The surface in question is a largely nonpolar patch on importin 13, a nuclear transport receptor, and an 82-residue helical minibinder covers it. The structures and binding outcomes here all come from computation; none has been measured at the bench.

Target sequence: MSPLTPPLGVLACSLQTELLPHCGDIPRVGQVVQEDGKLLLQAVLEAIGGQSSRSLMDQFADVLFSLNKHCFALLTVWLKEVLQPPGFPSSRVSAEQKETFSQQILRERVNKRRVKEIVKEFTLLCRGLHGTEYAAEY

Starting binder sequence: SKLPKFFVKYIIAFIEDYDGIEKLIKKAKEEVKSGKPSKLDSEKKFEVEMLDYAEKMIEAKKNGDKEAYEKLKKEFEKKFEN

Computed backbone of the complex, before any changes:
Amino acid sequence: MSPLTPPLGVLACSLQTELLPHCGDIPRVGQVVQEDGKLLLQAVLEAIGGQSSRSLMDQFADVLFSLNKHCFALLTVWLKEVLQPPGFPSSRVSAEQKETFSQQILRERVNKRRVKEIVKEFTLLCRGLHGTEYAAEY
Amino acid sequence: SKLPKFFVKYIIAFIEDYDGIEKLIKKAKEEVKSGKPSKLDSEKKFEVEMLDYAEKMIEAKKNGDKEAYEKLKKEFEKKFEN
Repeated sequence: MSPLTPPLGVLACSLQTELLPHCGDIPRVGQVVQEDGKLLLQAVLEAIGGQSSRSLMDQFADVLFSLNKHCFALLTVWLKEVLQPPGFPSSRVSAEQKETFSQQILRERVNKRRVKEIVKEFTLLCRGLHGTEYAAEY
Repeated sequence: SKLPKFFVKYIIAFIEDYDGIEKLIKKAKEEVKSGKPSKLDSEKKFEVEMLDYAEKMIEAKKNGDKEAYEKLKKEFEKKFEN
């Protein structure tokens, strides 16, 4: 049962994108990210696969972009580990779709708009809305 | 859920080790208060309360008030780790 406390919303996402650049030059921050940052990724993906407001998708994309830019080696490992279990973040996505998503994210080191498009498409797949009339609302 | 514990540890680390955190906390507080996101009032209340504690911890640190700082830090951990 998911707790009623949501993943931290716009606030947590905004702070992450502003703070992650410093994980390399503030040793204790880097250590917290290295030890527990996988939880942030897991929470973002869980929100994408669940019922989170579509207005948060841009913020989730910004977090993923920032992780890719500042924590690339960690993100490479975390994506494989977090997405390995079947049914996560949604039973509607295959292992192949999850691998495609992972490689699309890892390749986008500069283009934030492209990351937003990648997250939107993966969200639609997770929610069973890809190719439906509801996709335009995203 | 372990995510709140990550954020508590992460924010405390920045308050203690990064002088720029006060500016970012103020910016984040303005973003939450703008009414810009479509959110439940309970989510906004939680976010504002967390940022209010962070600001109090920053102020206590600036004043050199170690007793106030440690009390606020303990309260912050207790309120927001769960």

On the target, L11 and L19 offer greasy surface on one side, and V29, V32 and V33 on the other. Charged E18, R28 and D36 punctuate the patch. The binder's first helix supplies most of the contacts, including F6, F7, Y10 and F14, while its second and third helices add contacts around L11 and E18. Each mutant is compared with the parent sequence, the best so far, and replaces it only if predicted binding is stronger.

### Positions 3, 9, 18 and 27

What happens when L becomes D at position 3, K becomes R at 9, Y becomes F at 18 and K becomes E at 27?

The mutant is predicted to destabilize the complex severely. In the parent, L3 rests on A43, K9 pairs with D36, Y18 hydrogen-bonds to H22 and K27 pairs with E18. The model no longer places the mutant reliably, so its new contacts cannot be read. Acids beside nonpolar A43 and acidic E18 are plausible culprits, though the four changes are not separated.

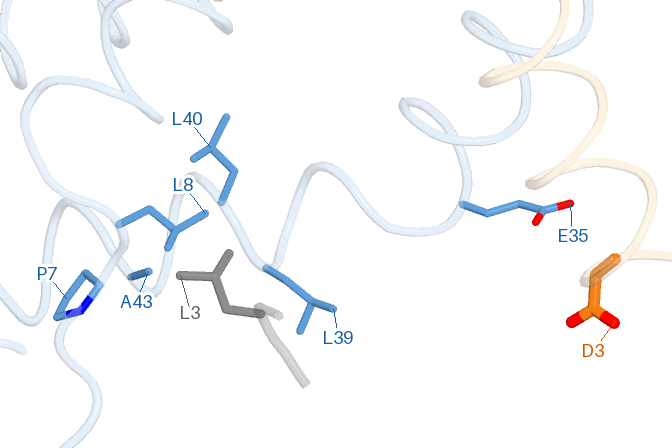
L to D at position 3, with the mutant laid onto the parent's pose: old side chain gray, new one orange, and target residues P7, L8, E35, L39, L40 and A43 blue. The close-ups each come from a single predicted structure, whose polar contacts are dashed; a bond that most other predictions lack is treated as absent in the text.

### Positions 10, 11, 39 and 47

Can more nonpolar side chains help: Y to L at position 10, I to M at 11, K to I at 39 and E to F at 47?

Predicted binding is weaker. L10 keeps L19, V29 and V32 but loses V33 and the hydrogen bond to Q16. M11 packs against L15, and I39 leaves V10 for G9 and L56. F47 reaches V10 and C13 but gives up L11 and the hydrogen bond to the backbone of G9. The lost polar contacts may contribute, but no single change can be blamed.

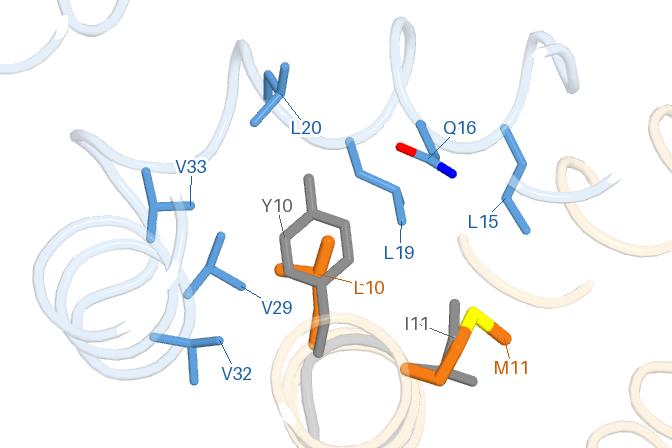
Y to L at position 10 and I to M at position 11, near target residues L15, Q16, L19, V29, V32 and V33.

### Position 10, to threonine

Does the complex need the aromatic ring at position 10, or will Y to T do?

This change is predicted to be harmless, with binding about the same, so the parent sequence stays. T10 keeps the hydrogen bond to Q16 but loses the packing on L19, V29, V32 and V33. Elsewhere, K27 also loses its salt bridge to E18. The contacts alone would suggest a penalty, and they do not explain why none appears.

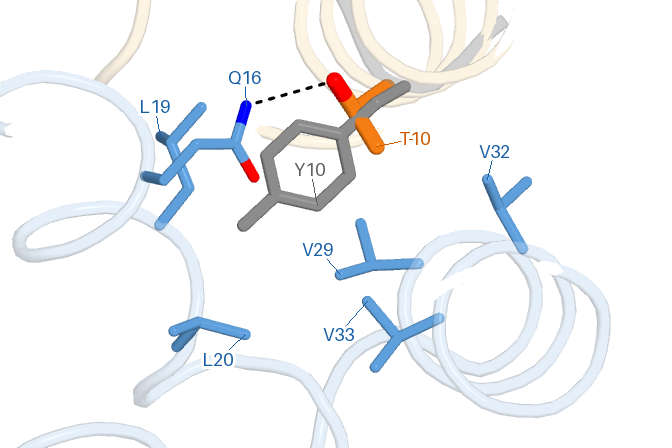
Y to T at position 10, near target residues Q16, L19, V29, V32 and V33.

### Position 28

What does a larger, polar side chain do on the second helix, with A to H at position 28?

It is predicted to be harmful. Locally, H28 looks richer than A28: it keeps L11, adds S14 and L15, and hydrogen-bonds to E18. But the whole binder shifts, and K2 loses L39, L3 loses A43 and Y10 loses its hydrogen bond to Q16. Probably the bulkier side chain gains its contacts at the expense of the first helix.

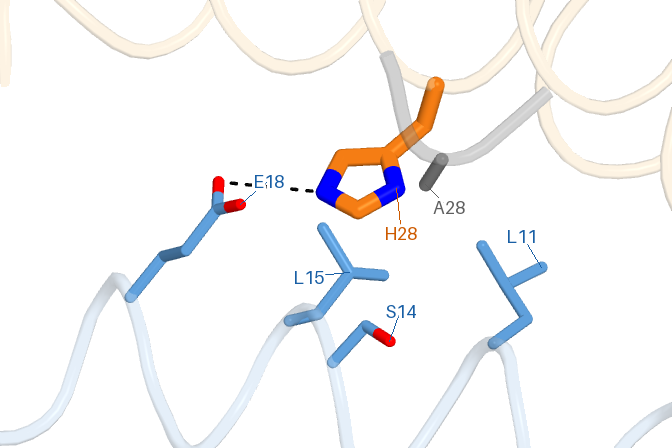
A to H at position 28, near target residues L11, S14, L15 and E18.

### Positions 10, 17, 43 and 47

How does the parent respond to Y to I at position 10, D to P at 17, E to Y at 43 and E to F at 47?

The mutant is predicted to destabilize the complex. I10 keeps only V29 and V32. P17 drops the salt bridge to R28 and sits on I26 instead, and E16 loses its own contact with R28. Y43 gains a hydrogen bond to the backbone of P3 and packs on T5 and P7, while F47 keeps L11 but not the bond to G9. Leaving positive R28 without its acidic partners is a likely part of the cost.

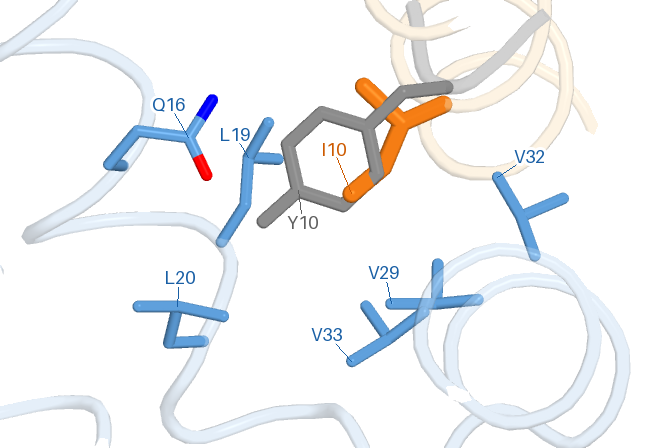
Y to I at position 10, near target residues Q16, L19, V29, V32 and V33.

### Positions 6 and 47

Is there room for a hydroxyl group at position 6, with F to Y, alongside E to M at position 47?

Predicted binding is far weaker. In the parent, F6 lies against V32, D36 and G37, while E47 packs on L11 and hydrogen-bonds to the backbone of G9. The mutant has no reliable predicted placement, so the contacts cannot show which change does the damage.

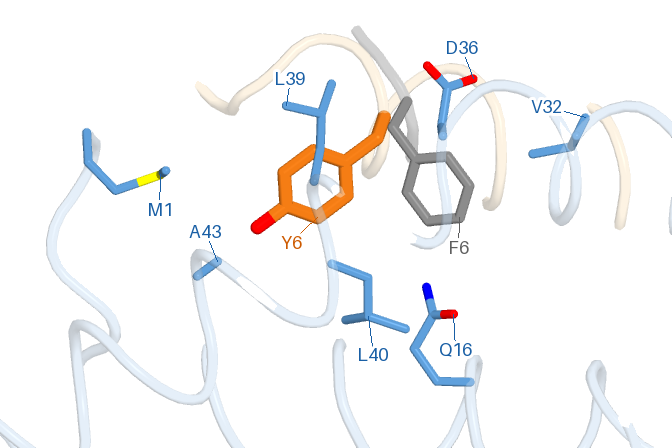
F to Y at position 6, near target residues Q16, V32, D36, L39, L40 and A43.

### Position 50

M50 has no lasting contact with the target. What does M to F do there?

This change is predicted to stabilize the complex, and F50 enters the parent sequence. The new ring packs on L11, and P37 now meets S55, L56 and Q59, although I21 lets go of L19. Since this is the only change, the gain belongs to it, probably because a large aromatic side chain suits nonpolar L11.

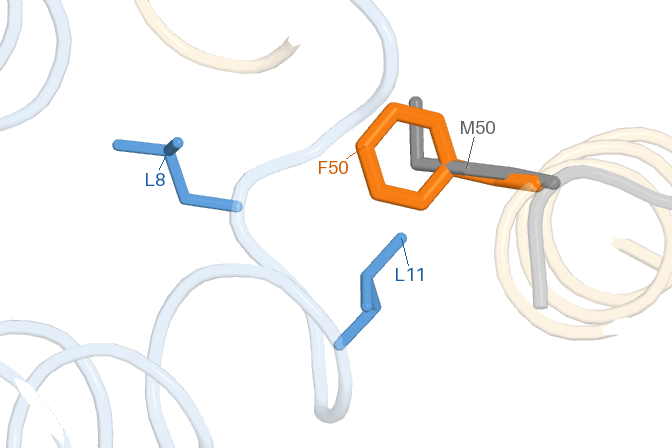
M to F at position 50, near target residues L8 and L11.

### Positions 4 and 24

What follows from P to N at position 4 and L to V at position 24?

Together they are predicted to be helpful, and both are carried forward. N4 only grazes P7, where P4 has no steady contact. V24 touches L19 as well as E18, which is all L24 reaches. Y18 and I21 also pack on L19, and E47 on V10, while Y10 loses V32. The added nonpolar contact around L19 may account for the gain, but the two changes are not tested apart.

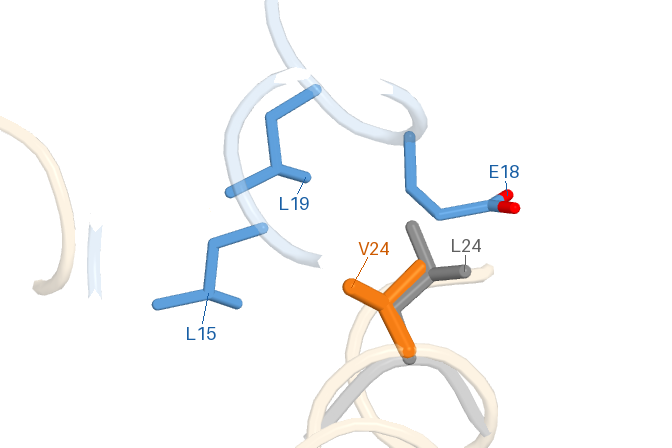
L to V at position 24, near target residues L15, E18 and L19.

### Positions 11, 16, 21 and 46

Do I to F at position 11, E to S at 16, I to M at 21 and F to Y at 46 add up to anything?

Predicted binding is essentially unchanged, and none is adopted. F11 packs more firmly on L15 and L19, and M21 stays on L19. S16 replaces the salt bridge to R28 with a hydrogen bond, and Y46 keeps P6 but loses P7. Small gains and losses appear to cancel.

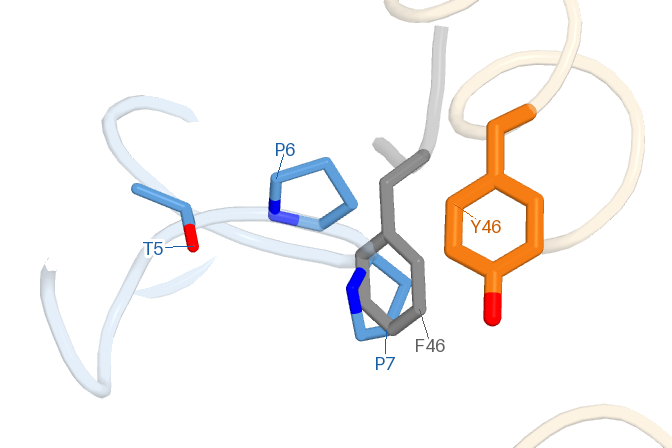
F to Y at position 46, near target residues T5, P6 and P7.

### Positions 2 and 13

Can the first helix carry two more rings, with K to Y at position 2 and A to Y at position 13?

The pair is predicted to be harmful. Y2 stays on L39, just as K2 does. Y13 keeps R28 but exchanges V29 for V32, while E16 loses its packing on R28 and E47 its contact with V10. Replacing small A13 with a bulky ring may crowd this stretch, although the two changes are not separated.

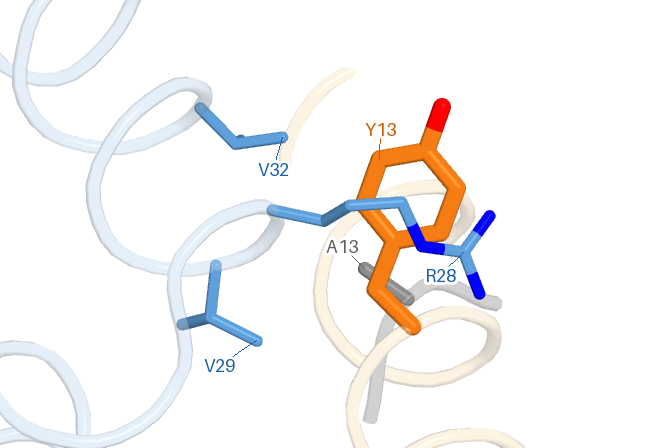
A to Y at position 13, near target residues R28, V29 and V32.

### Positions 10, 14, 24 and 28

What if Y becomes I at position 10, F becomes S at 14, V becomes E at 24 and A becomes H at 28?

This mutant is predicted to stabilize the complex, and all four changes join the parent sequence. I10 keeps L19 and V29, while S14 retains only L19 of F14's four contacts. E24 even sits near like-charged E18. H28, however, packs on L11, L15 and E18 and hydrogen-bonds to E18, and F6 gains V33 and L40. H28 may contribute, but the same change alone is predicted to be harmful in the starting design, so its value seems to depend on its surroundings.

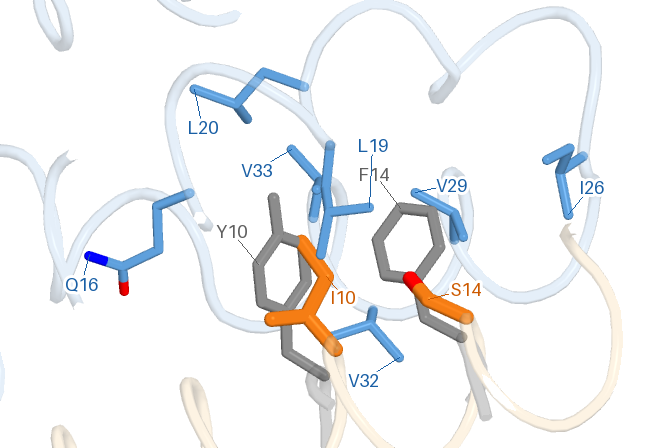
Y to I at position 10 and F to S at position 14, near target residues L19, H22's neighbor I26, V29, V32 and V33.

### Positions 37 and 40

Does a loop ring pay off, with P to F at position 37 and L to S at position 40?

The mutant is predicted to be neutral and is not adopted. F37 gains V10, L11 and S14, where P37 has no steady contact; position 40 touches nothing before or after. Meanwhile, K27 loses its salt bridge to E18 and H28 its hydrogen bond there. The new packing probably only offsets those polar losses.

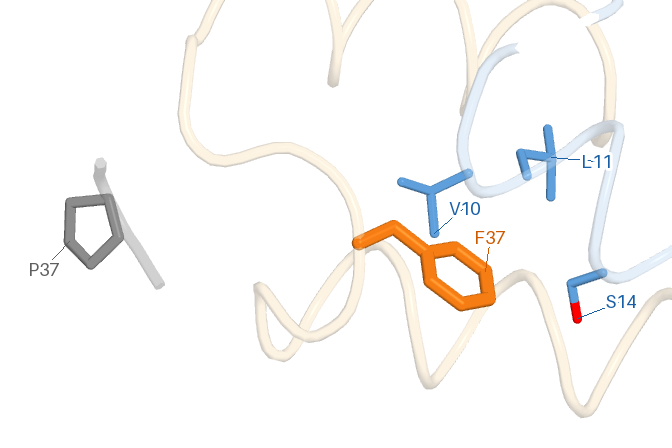
P to F at position 37, with the old binder laid onto the new pose, near target residues V10, L11 and S14.

### Positions 9, 24, 27 and 47

What if charges are rearranged, with K to E at position 9, E to K at 24 and K to A at 27, plus E to D at 47?

Predicted binding is far weaker. K24 does form a salt bridge with E18, but A27 gives one up. E9 still packs on V32, yet now faces D36 with a like charge where K9 has a salt bridge. D47 loses L11, and the binder shifts. Repulsion at D36 is a likely contributor, among four changes made together.

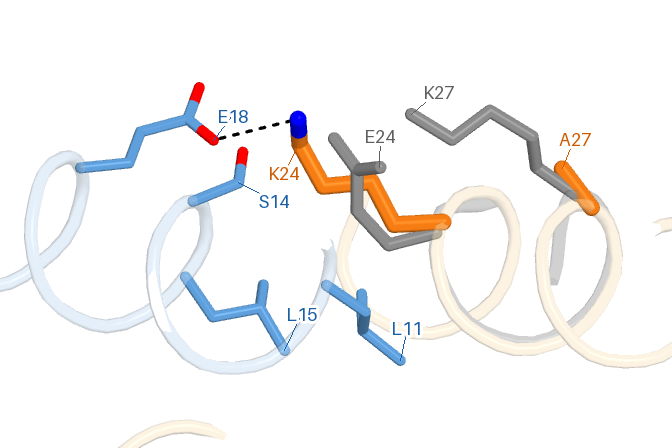
E to K at position 24 and K to A at position 27, with the old binder laid onto the new pose, near target residues L11, S14, L15 and E18.

### Positions 3 and 17

Can polar but uncharged side chains serve, with L to Q at position 3 and D to S at position 17?

They are predicted to be harmless, though they bring no gain and are left out. Q3 keeps P7 and A43 but loses L39. S17 packs on R28, which D17 only brushes, and K9 adds a salt bridge to E35. Modest losses and gains seem to balance.

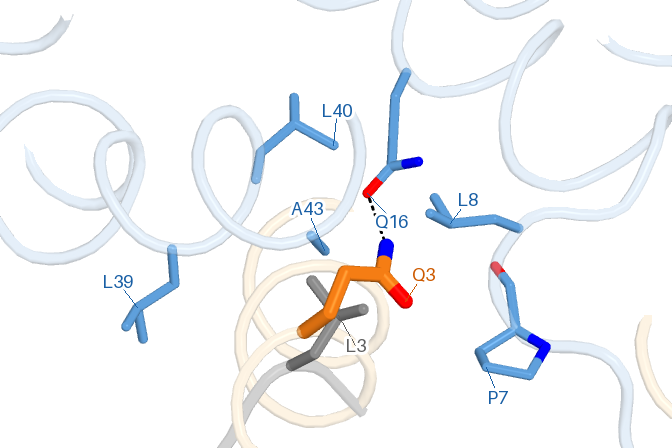
L to Q at position 3, near target residues P7, L8, L39, L40 and A43.

### Positions 46, 47, 50 and 80

How do F to Y at position 46, E to D at 47, F to L at 50 and F to M at 80 fare together?

The mutant is predicted to destabilize the complex. Positions 46 and 80 have no steady contact before or after, D47 stays on L11, and L50 packs there too. Elsewhere, L3 loses L39, N4 loses P7 and H28 loses its hydrogen bond to E18, while A13, D17 and I21 gain contacts. This mixed picture does not clearly explain the result.

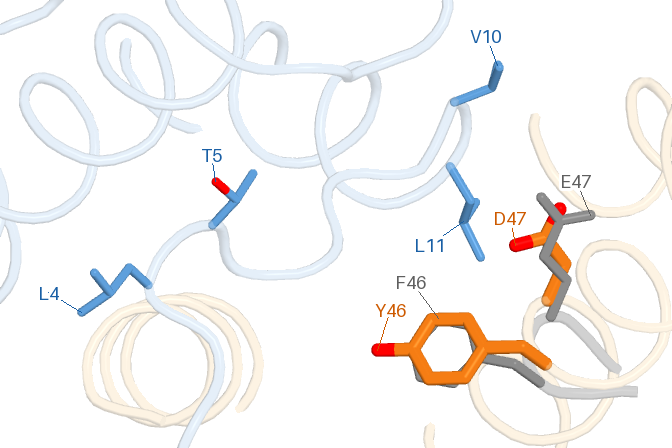
E to D at position 47 and F to Y at position 46, near target residues L4, T5, V10 and L11.

### Positions 2 and 46

Do K to P at position 2 and F to W at position 46 improve the edge of the interface?

Predicted binding stays about the same, so the parent sequence stands. P2 packs on L39 as K2 does, and W46 picks up P6, which F46 does not steadily touch. One extra contact there seems to add little.

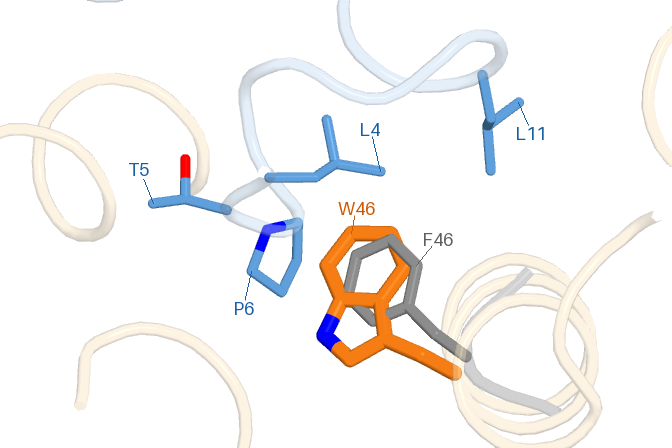
F to W at position 46, near target residues L4, T5, P6 and L11.

### Positions 11, 24, 43 and 47

What do I to Y at position 11, E to I at 24, E to R at 43 and E to S at 47 do together?

They are predicted to be strongly harmful. Y11 loses L15, and S47 merely grazes L11 and P7. I24 stays on E18 without the like charge, and R43 gains P6 and P7, but the binder shifts and both L3 and N4 lose P7. Weaker nonpolar contact with L15 and L11 may be part of the cost, though no change is isolated.

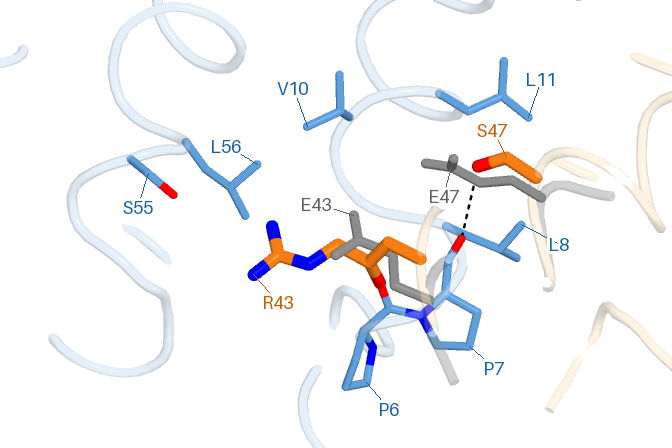
E to R at position 43 and E to S at position 47, near target residues P6, P7, L8, V10 and L11.

### The resulting design

The best design is the parent sequence that now stands, with N4, I10, S14, E24, H28 and F50. Its binding is predicted to be far stronger than the starting design's.

Final binder sequence: SKLNKFFVKIIIASIEDYDGIEKEIKKHKEEVKSGKPSKLDSEKKFEVEFLDYAEKMIEAKKNGDKEAYEKLKKEFEKKFEN

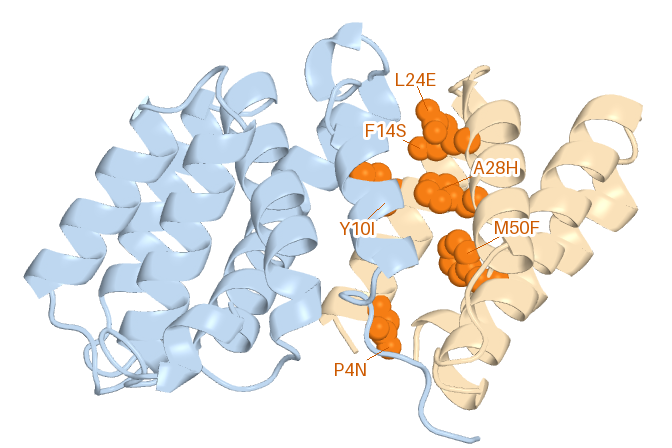
The whole final complex, with the target pale blue, the binder pale orange and the side chains that differ from the start shown as orange spheres.

### What this target wants from a binder

The predictions favor a first helix that is nonpolar where it meets the patch. F6 covers V32, V33, G37 and L40, F7 covers L15 and A12, and I11 meets L15. At position 3, L or Q is tolerated, while D appears only in a badly weakened mutant. Position 10 is flexible: T is neutral alone, and I occurs in both weaker and stronger mutants.

Charge should complement the target: K9 faces D36, K27 faces E18 and E16 faces R28, although S16 is tolerated in one mixed mutant. Reversing K9 or K27 occurs only in strongly weakened mutants, always with other changes. H28 can engage E18, but its benefit appears to depend on context.

Near L11, F50 has the clearest support, as the one helpful change tested alone. E47 is best left in place: every mutant that alters it is predicted to be weaker, though never by that change alone. Position 46, at the edge, offers little to gain.